The target was CPE1503, a bacterial protein of the UPF0045 family. Its binding site combined a helical surface rich in glutamate with the edge of a neighbouring strand and the loop leading into it. The binder was a nanobody, numbered sequentially along its chain. All structures and binding effects here were model predictions, and experiments might show otherwise.

Target sequence: MDTCNVSLQILPSVEDSRLYEVVDKVIEYIESTGVKFEVGPMETTMEGKIDDLLEIVKKSQEICIEEGAGRVISIVKIDYKKGGVTMDEKVGKYR

Starting nanobody: EVQLVESGGGVVQPGGSLRLSCAASGFTSDKVDDYWYRQAAGIERELIAAIYRSGFKYYVDSVKGRFTISRDNSENTMYLQMNSLRAEDTGLYYCARAEYSGGGRYGGVAKIWGQGTLVTVSS

Predicted starting complex, target first:
């Protein structure tokens, strides 16, 4: 039930010319879920309940496959703490 | 004074079809993501379909292959074509829109919601 941070770097195996197109579709999906998120140059970090965020990771992989990827590698980092964590407490001062 | 108005709901037999419309007014940007949500009795609203500003379409598994989202920018209207309807599709259907006017890749953009249109699938 505690809020956590989950980062996702999704690496679909598609032609180079399509890489950003496919990644942008994943980002559009993440945005549509209503979770708090931040798009970085290497990964997207999300904030919410762990079960919700892991479902987003699963769906993101499915989107890549539907878009023609032959394989998807997902690199996931989870920051979990009793009492919760937020992105704002980590990086809000740099924005 | 942005508004979304749904229409096209009604009563239909299992296996039947309906087309929902969502007319948008008061928006000034063509960079929009449009959504359909569904709310069955006793359950929170669930996203069922989206058409993003890029034209990319998303569907949840339970409607994939049966429902089609589309958008007519010239009429500022989006649609949900619902085929092969089942009893479990019964619910209140809401359209929603997120408008981008330039912006970061931070946080979510607030959605503007319609008032809902009722779909009842019963024999």

In the starting model, Y52, F56 and Y58 of the binder's CDR2 lay against the target helices, and the adjacent R53 formed a salt bridge with target E31. In CDR3, the backbones of R105 and G107 paired with target strand residues V39 and F37.

The first candidate combined Y52->F, F56->W and Y106->R, which together were predicted to favor binding. In CDR2, F52 still lay against target E28 and S32 but lost the tyrosine's hydrogen bond to S32 and contact with Y29. The larger W56 kept target K25 and I63, reached E28 and Y29, and hydrogen-bonded to E67. In CDR3, R106 replaced packing on target E38 with a salt bridge, although it also met the like-charged R95. Broader aromatic coverage and charge pairing could each have helped, and all three substitutions were carried forward.

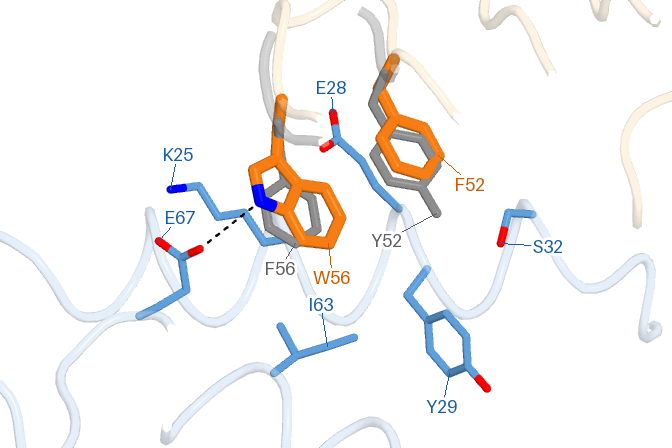
F56->W and Y52->F near target K25, E28, Y29, S32, I63 and E67, with old side chains gray, new ones orange and target residues blue. In every panel, a dashed line is a polar contact in that particular model; some don't hold up in repeat predictions, and the text doesn't count them.

The K111->F variant lost much of its predicted strength against the best design so far. The CDR3 lysine had only grazed target S32 and G34, yet with phenylalanine there the binder could not be placed reliably. Such light contacts did not explain so large a loss, and K111 stayed.

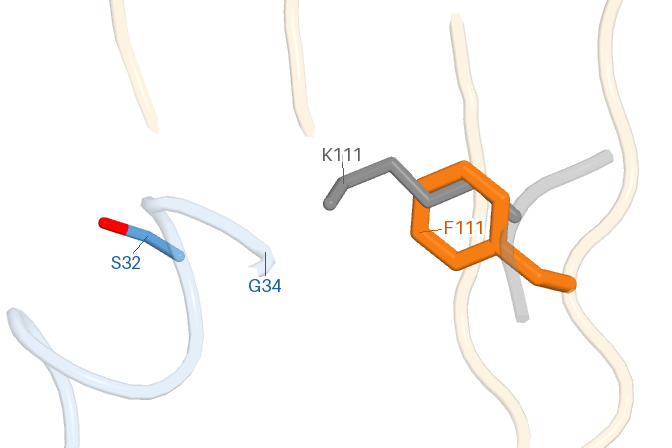
K111->F beside target S32 and G34.

As a result of S54->Y, G104->Y and G108->L, predicted affinity fell sharply. S54 in CDR2 had hydrogen-bonded to target E28, while the CDR3 glycines skimmed the target around V35, F37 and V39. No dependable binding mode emerged. Each substitution added bulk close to the target, so crowding was a plausible cause.

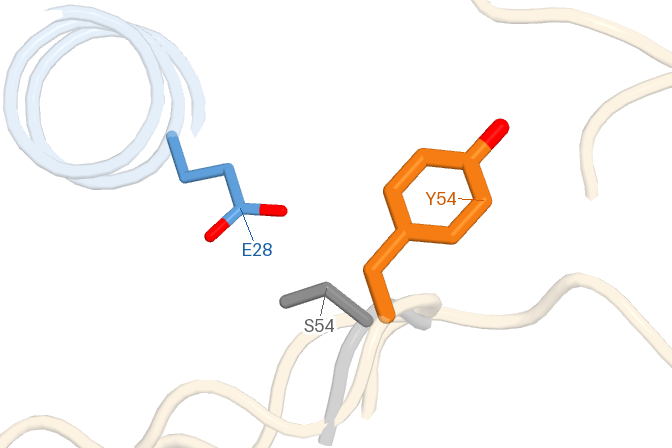
S54->Y near target E28, with the variant laid onto the earlier design's pose.

With D33->S, recognition of the target was expected to improve. The CDR1 aspartate had held a negative charge near target E31, whereas the neutral serine made no lasting contact. Elsewhere, binder S54 gained a backbone hydrogen bond to target E28, and binder W56 lost its packing on target Y29. The benefit probably came from relieving repulsion beside an acidic helix, and this candidate became the best design so far.

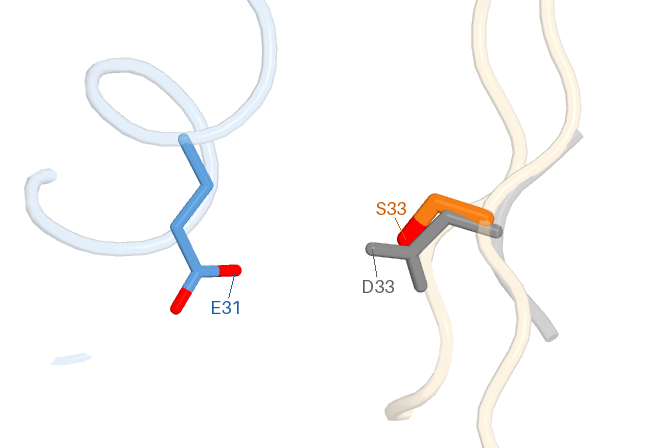
D33->S near target E31.

Applied to that design, W56->S, R105->Y and R106->F strongly disfavored modelled binding, leaving no trustworthy complex. Serine removed the ring that had covered target K25, E28 and I63. In CDR3, aromatic residues replaced the arginine paired with the backbone of target V39 and the one lying against E38 and R95. Lost packing or lost positive charge could have been responsible.

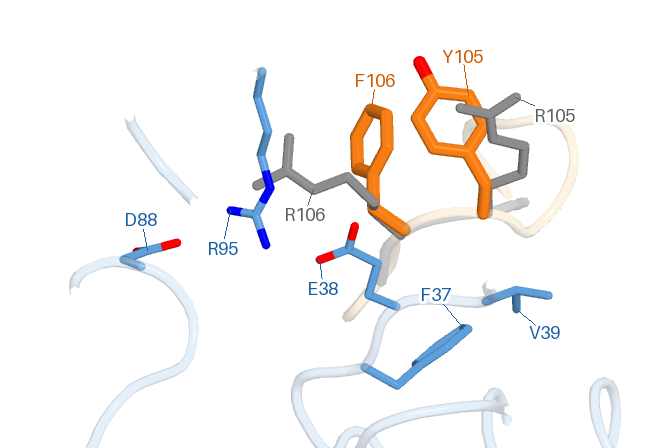
R106->F and R105->Y near target F37, E38, V39, D88 and R95.

The interaction made by the Y35->L, F52->S and G107->N candidate was computed to be far weaker than that of the best design so far. Binder Y35, in CDR1, and F52 had both rested on target S32, with F52 also covering E28. G107 had bonded backbone to backbone with target F37, a close approach that may suit glycine. The variant had no reliable placement, so the loss of rings could not be separated from disturbance of the strand pairing.

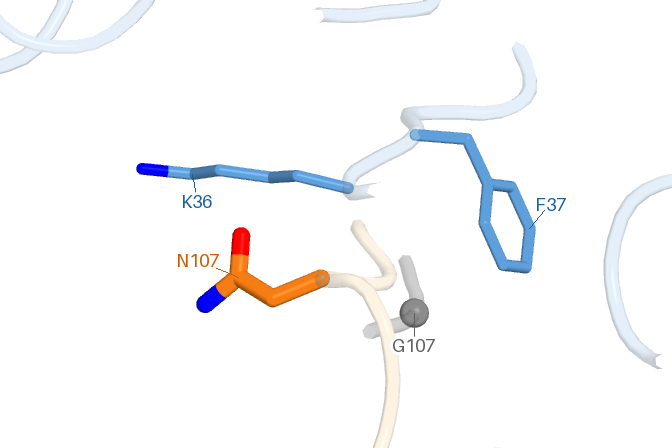
G107->N beside target K36 and F37.

Much of the predicted affinity was lost through F52->W, S54->F and G108->H. Phenylalanine lacked the hydroxyl through which S54 had bonded to target E28, and tryptophan enlarged a neighbour that lay on the same glutamate. Histidine added a ring where G108 had brushed target G34 through F37. The model found no convincing pose, possibly because CDR2 had become too bulky for the helix.

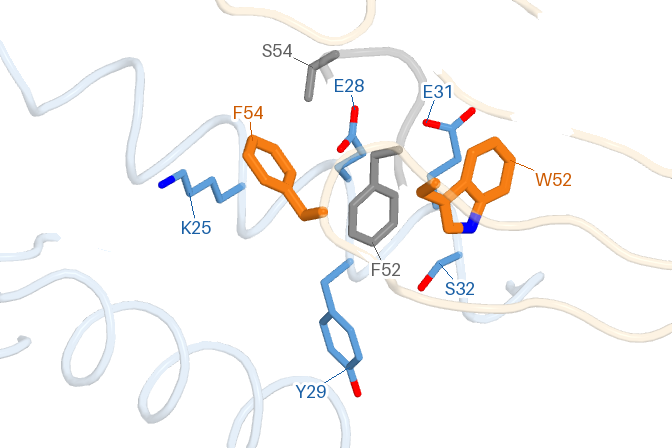
F52->W and S54->F near target K25, E28, Y29, E31 and S32.

With W56->I alone, recognition was predicted to deteriorate severely, and the binder's position became uncertain. The tryptophan had spanned target K25 and E28 on one helix and I63 on the other. Isoleucine is also hydrophobic, but shorter and branched, which suggested that this position needed the reach and flat face of an aromatic ring.

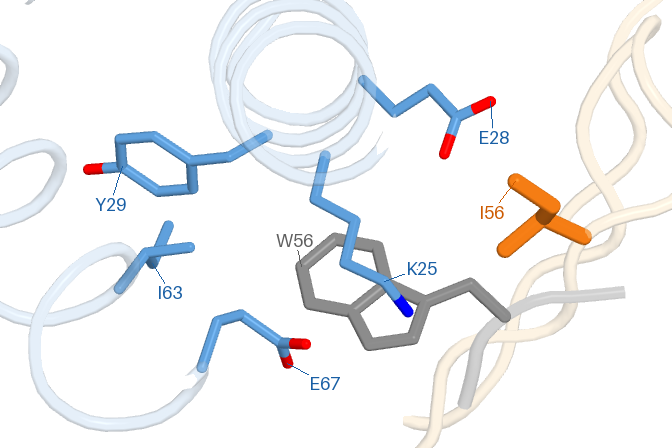
W56->I among target K25, E28, Y29, I63 and E67.

Introduced into the best design so far, F52->K, S54->H and K111->H heavily disfavored predicted binding. The original residues had supplied ring packing on target E28 and S32, hydrogen bonding to E28 and, in this design, a hydrogen bond from the lysine to the S32 backbone. A flexible charge and two imidazole rings may have matched those roles poorly, although no credible complex was available to show how.

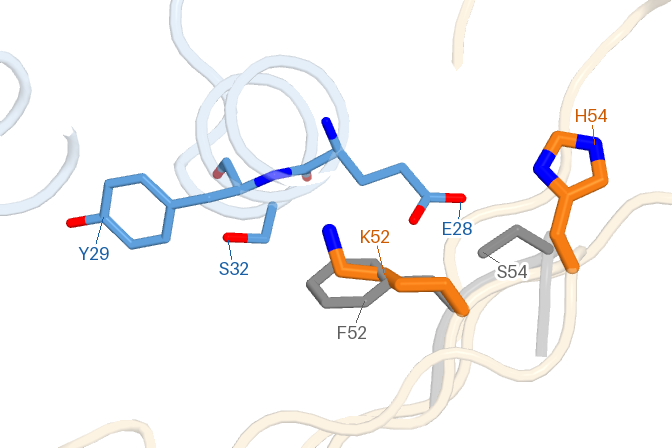
F52->K and S54->H near target E28, Y29 and S32, overlaid on the earlier design's pose.

The candidate carrying F52->W, Y58->P and R105->T lost a great deal of modelled strength and had no well-defined pose. Proline removed the CDR2 ring that had touched target I63 and, lacking an amide hydrogen, may have distorted the binder's own strand. Threonine could in principle have kept the backbone bond to target V39, while the effect of a larger ring over target E28 and S32 remained unresolved.

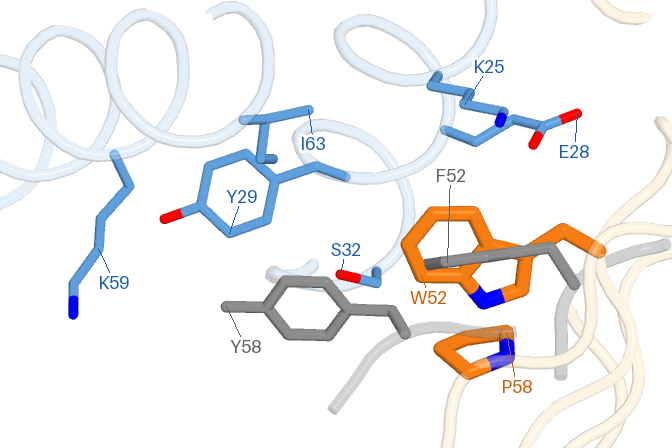
F52->W and Y58->P near target K25, E28, Y29, S32, K59 and I63.

As a result of Y100->F, G108->R and K111->F, all in CDR3, predicted affinity was gained. F100 lay on target E31 as the tyrosine had. Where glycine had made only glancing contact, R108 hydrogen-bonded to the backbone of target G34 and packed along K36. F111 exchanged a hydrogen bond to target S32 for packing on it. In addition, the binder's framework Y37 bonded to the S32 backbone, and its V109 settled against target E31 and F37.

All three substitutions were carried forward, though none could be credited individually. K111->F had been harmful alone in an earlier design, so its effect apparently depended on the surrounding residues.

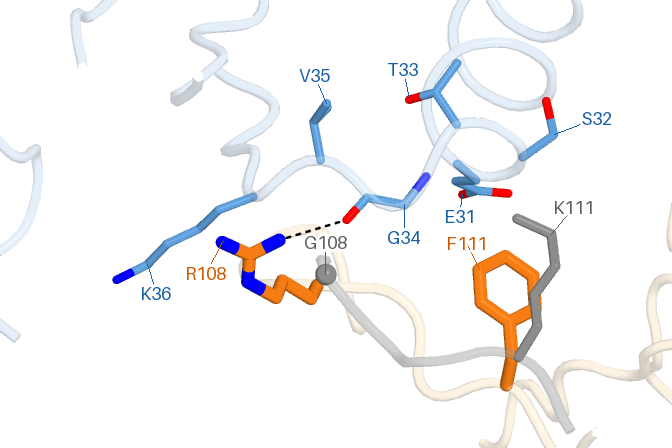
G108->R and K111->F beside target E31, S32, T33, G34, V35 and K36.

When W56->D, R108->W and V109->I were made in this new best design, expected recognition deteriorated greatly. Aspartate replaced the ring over target K25, E28 and I63 with a negative charge in an already acidic area. The other substitutions altered the CDR3 residues that had engaged target G34 and K36, and E31 and F37. No pose could be trusted, but the earlier result with isoleucine suggested that losing W56 might have sufficed.

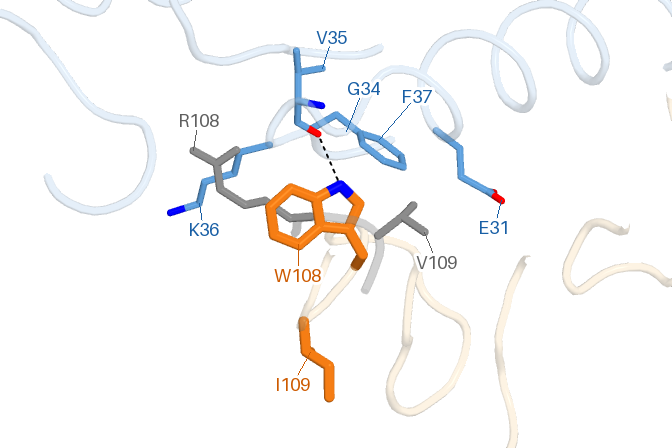
R108->W and V109->I near target E31, G34, V35, K36 and F37.

Applied together, V32->P, F100->H and R105->Y disfavored computed binding. Y105 kept the backbone bond to target V39 and extended its packing to E31 and F37, but the more polar H100 scarcely reached E31. Binder position 32, in CDR1, had no stable target contact before or after. The added packing may have been outweighed by weaker contact at position 100, lost charge or a stiffer CDR1, and the candidate was not kept.

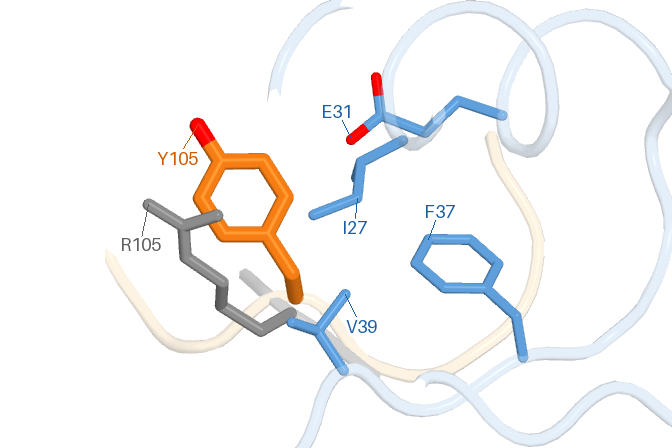
R105->Y near target I27, E31, F37 and V39.

The K31->D variant was predicted to interact far more weakly than the best design so far. Neither residue at this CDR1 position held a steady contact with the target. Elsewhere, binder R105 lost its backbone bond to target V39, binder R106 left target R95 and bonded to the V39 backbone, and binder F52 gained contact with target Y29. Reversing a charge near an acidic surface may have been unfavorable, but any link to the shifted CDR3 was indirect.

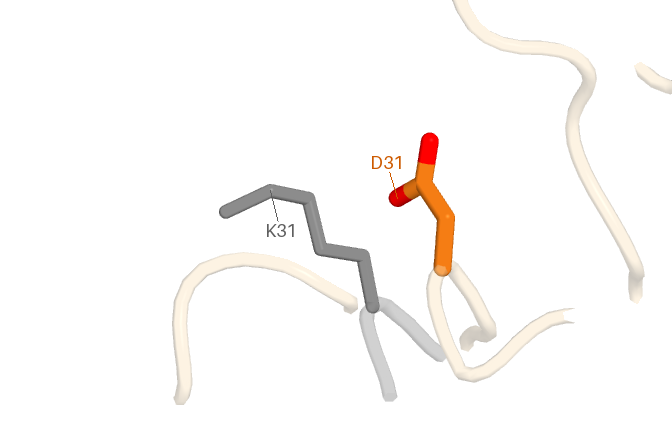
K31->D, with no target residue close enough to be drawn.

Following Y35->S, R53->Y and Y58->V, modelled affinity dropped steeply and no reliable complex remained. The candidate gave up rings that had rested on target S32 and on Y29 and I63, along with the charge needed for the salt bridge to target E31. Its hold on the helices was probably weakened in several places at once.

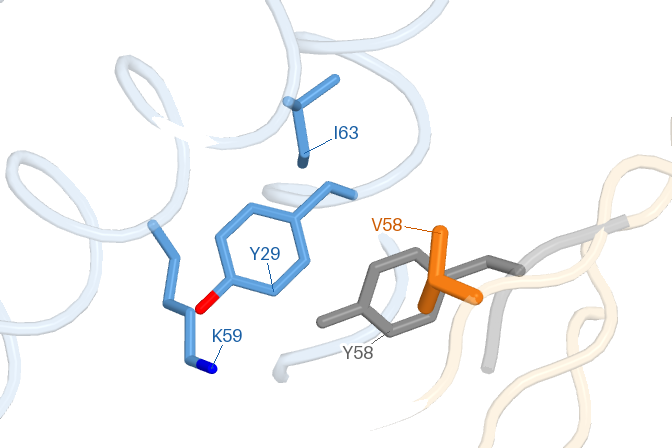
Y58->V near target Y29, K59 and I63.

With R53->M, F100->N and R108->G, recognition was expected to worsen markedly. M53 lost the salt bridge to target E31 and only brushed E28, and N100 no longer held E31 either. G108 formed a backbone bond with target V35 in place of the arginine's contacts with G34 and K36. Binder V109 also left target E31 and F37, and binder S54 lost its backbone bond to E28. The new bond apparently could not offset the losses centred on E31.

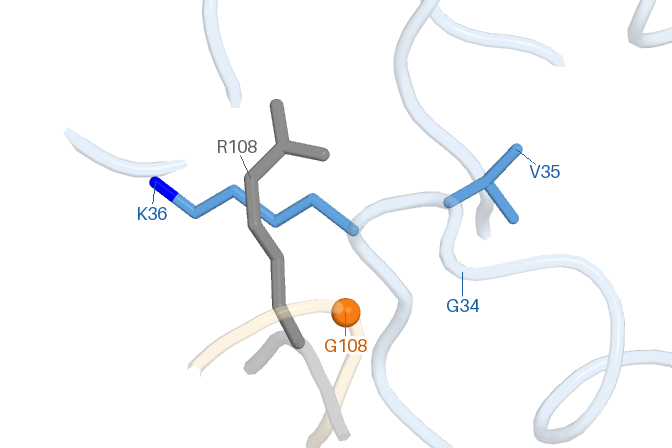
R108->G beside target G34, V35 and K36.

In the best design so far, F52->N, R53->K and R106->H strongly disfavored predicted binding. Asparagine removed the ring over target E28 and S32, lysine kept the charge facing E31 but offered different reach and hydrogen-bond geometry, and histidine put a shorter, mostly neutral group beside target E38 and R95. The variant could not be positioned with confidence, leaving the share of each substitution unknown.

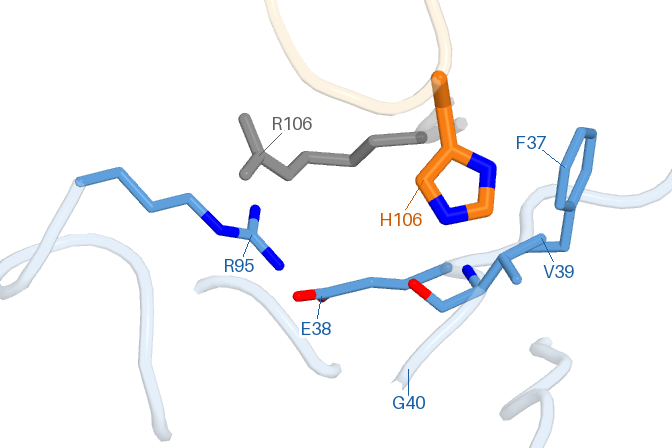
R106->H near target F37, E38, V39, G40 and R95, superposed on the earlier design's pose.

The Y58->F, R105->V and R108->S candidate lost predicted strength against the best design so far. F58 preserved the packing on target Y29 and I63, so those contacts did not require the hydroxyl. V105 retained the backbone bond to target V39 but no longer packed against it, and S108 merely skimmed target G34 through F37. The loss therefore seemed more likely to stem from replacing the two long, positive side chains.

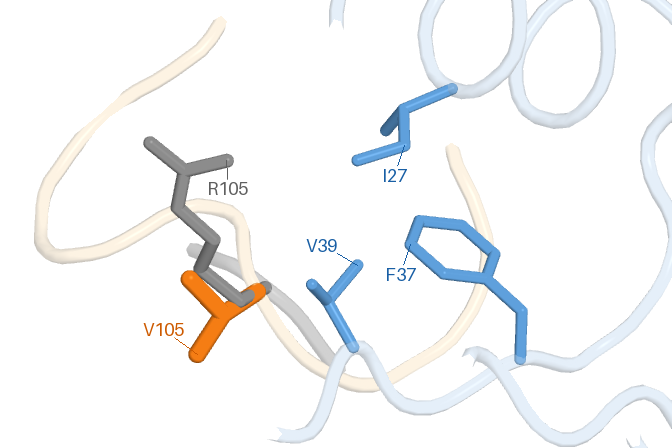
R105->V near target I27, F37 and V39.

The best design overall carried D33->S, Y52->F, F56->W, Y100->F, Y106->R, G108->R and K111->F. It was predicted to bind far better than the starting nanobody, with moderate confidence in the modelled interface. The hydrogen bond from W56 to target E67 and the salt bridge from R106 to target E38 did not persist in this model, although both binder residues still packed against the target.

Final nanobody: EVQLVESGGGVVQPGGSLRLSCAASGFTSDKVSDYWYRQAAGIERELIAAIFRSGWKYYVDSVKGRFTISRDNSENTMYLQMNSLRAEDTGLYYCARAEFSGGGRRGRVAFIWGQGTLVTVSS

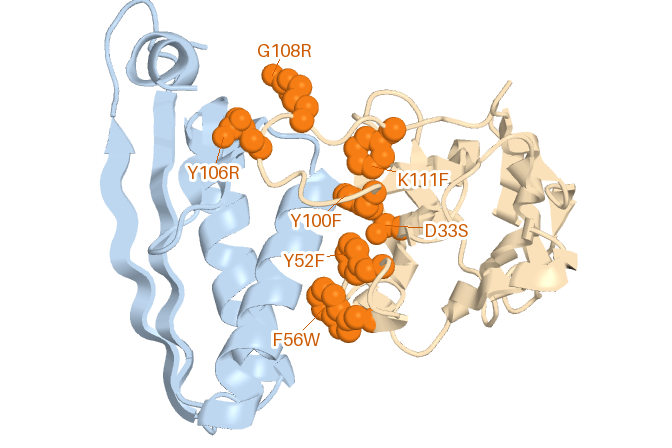
The whole final complex, with the target pale blue, the binder pale orange and side chains that differ from the start as orange spheres.

Taken together, the predictions favored a binder that covered the target helices with aromatic rings and paired its CDR3 backbone with the strand edge. The evidence for a ring was clearest at binder position 56, over target K25, E28 and I63, while support for rings at 35, 52 and 58 came from combined substitutions. The favored arrangement also included a small hydrogen-bonding residue at binder position 54 for target E28, and binder R53, F100 and V109 around target E31. Along the strand and loop, binder R105 and G107 supplied backbone bonds, with arginines at 106 and 108 adding side-chain contact. Phenylalanine at 111 was favored only alongside other CDR3 substitutions.

The predictions argued against acidic residues at binder positions 31 and 33 and against non-aromatic replacements at 56. Less directly, they also disfavored bulk at 54, proline at 58 and replacement of the interface arginines.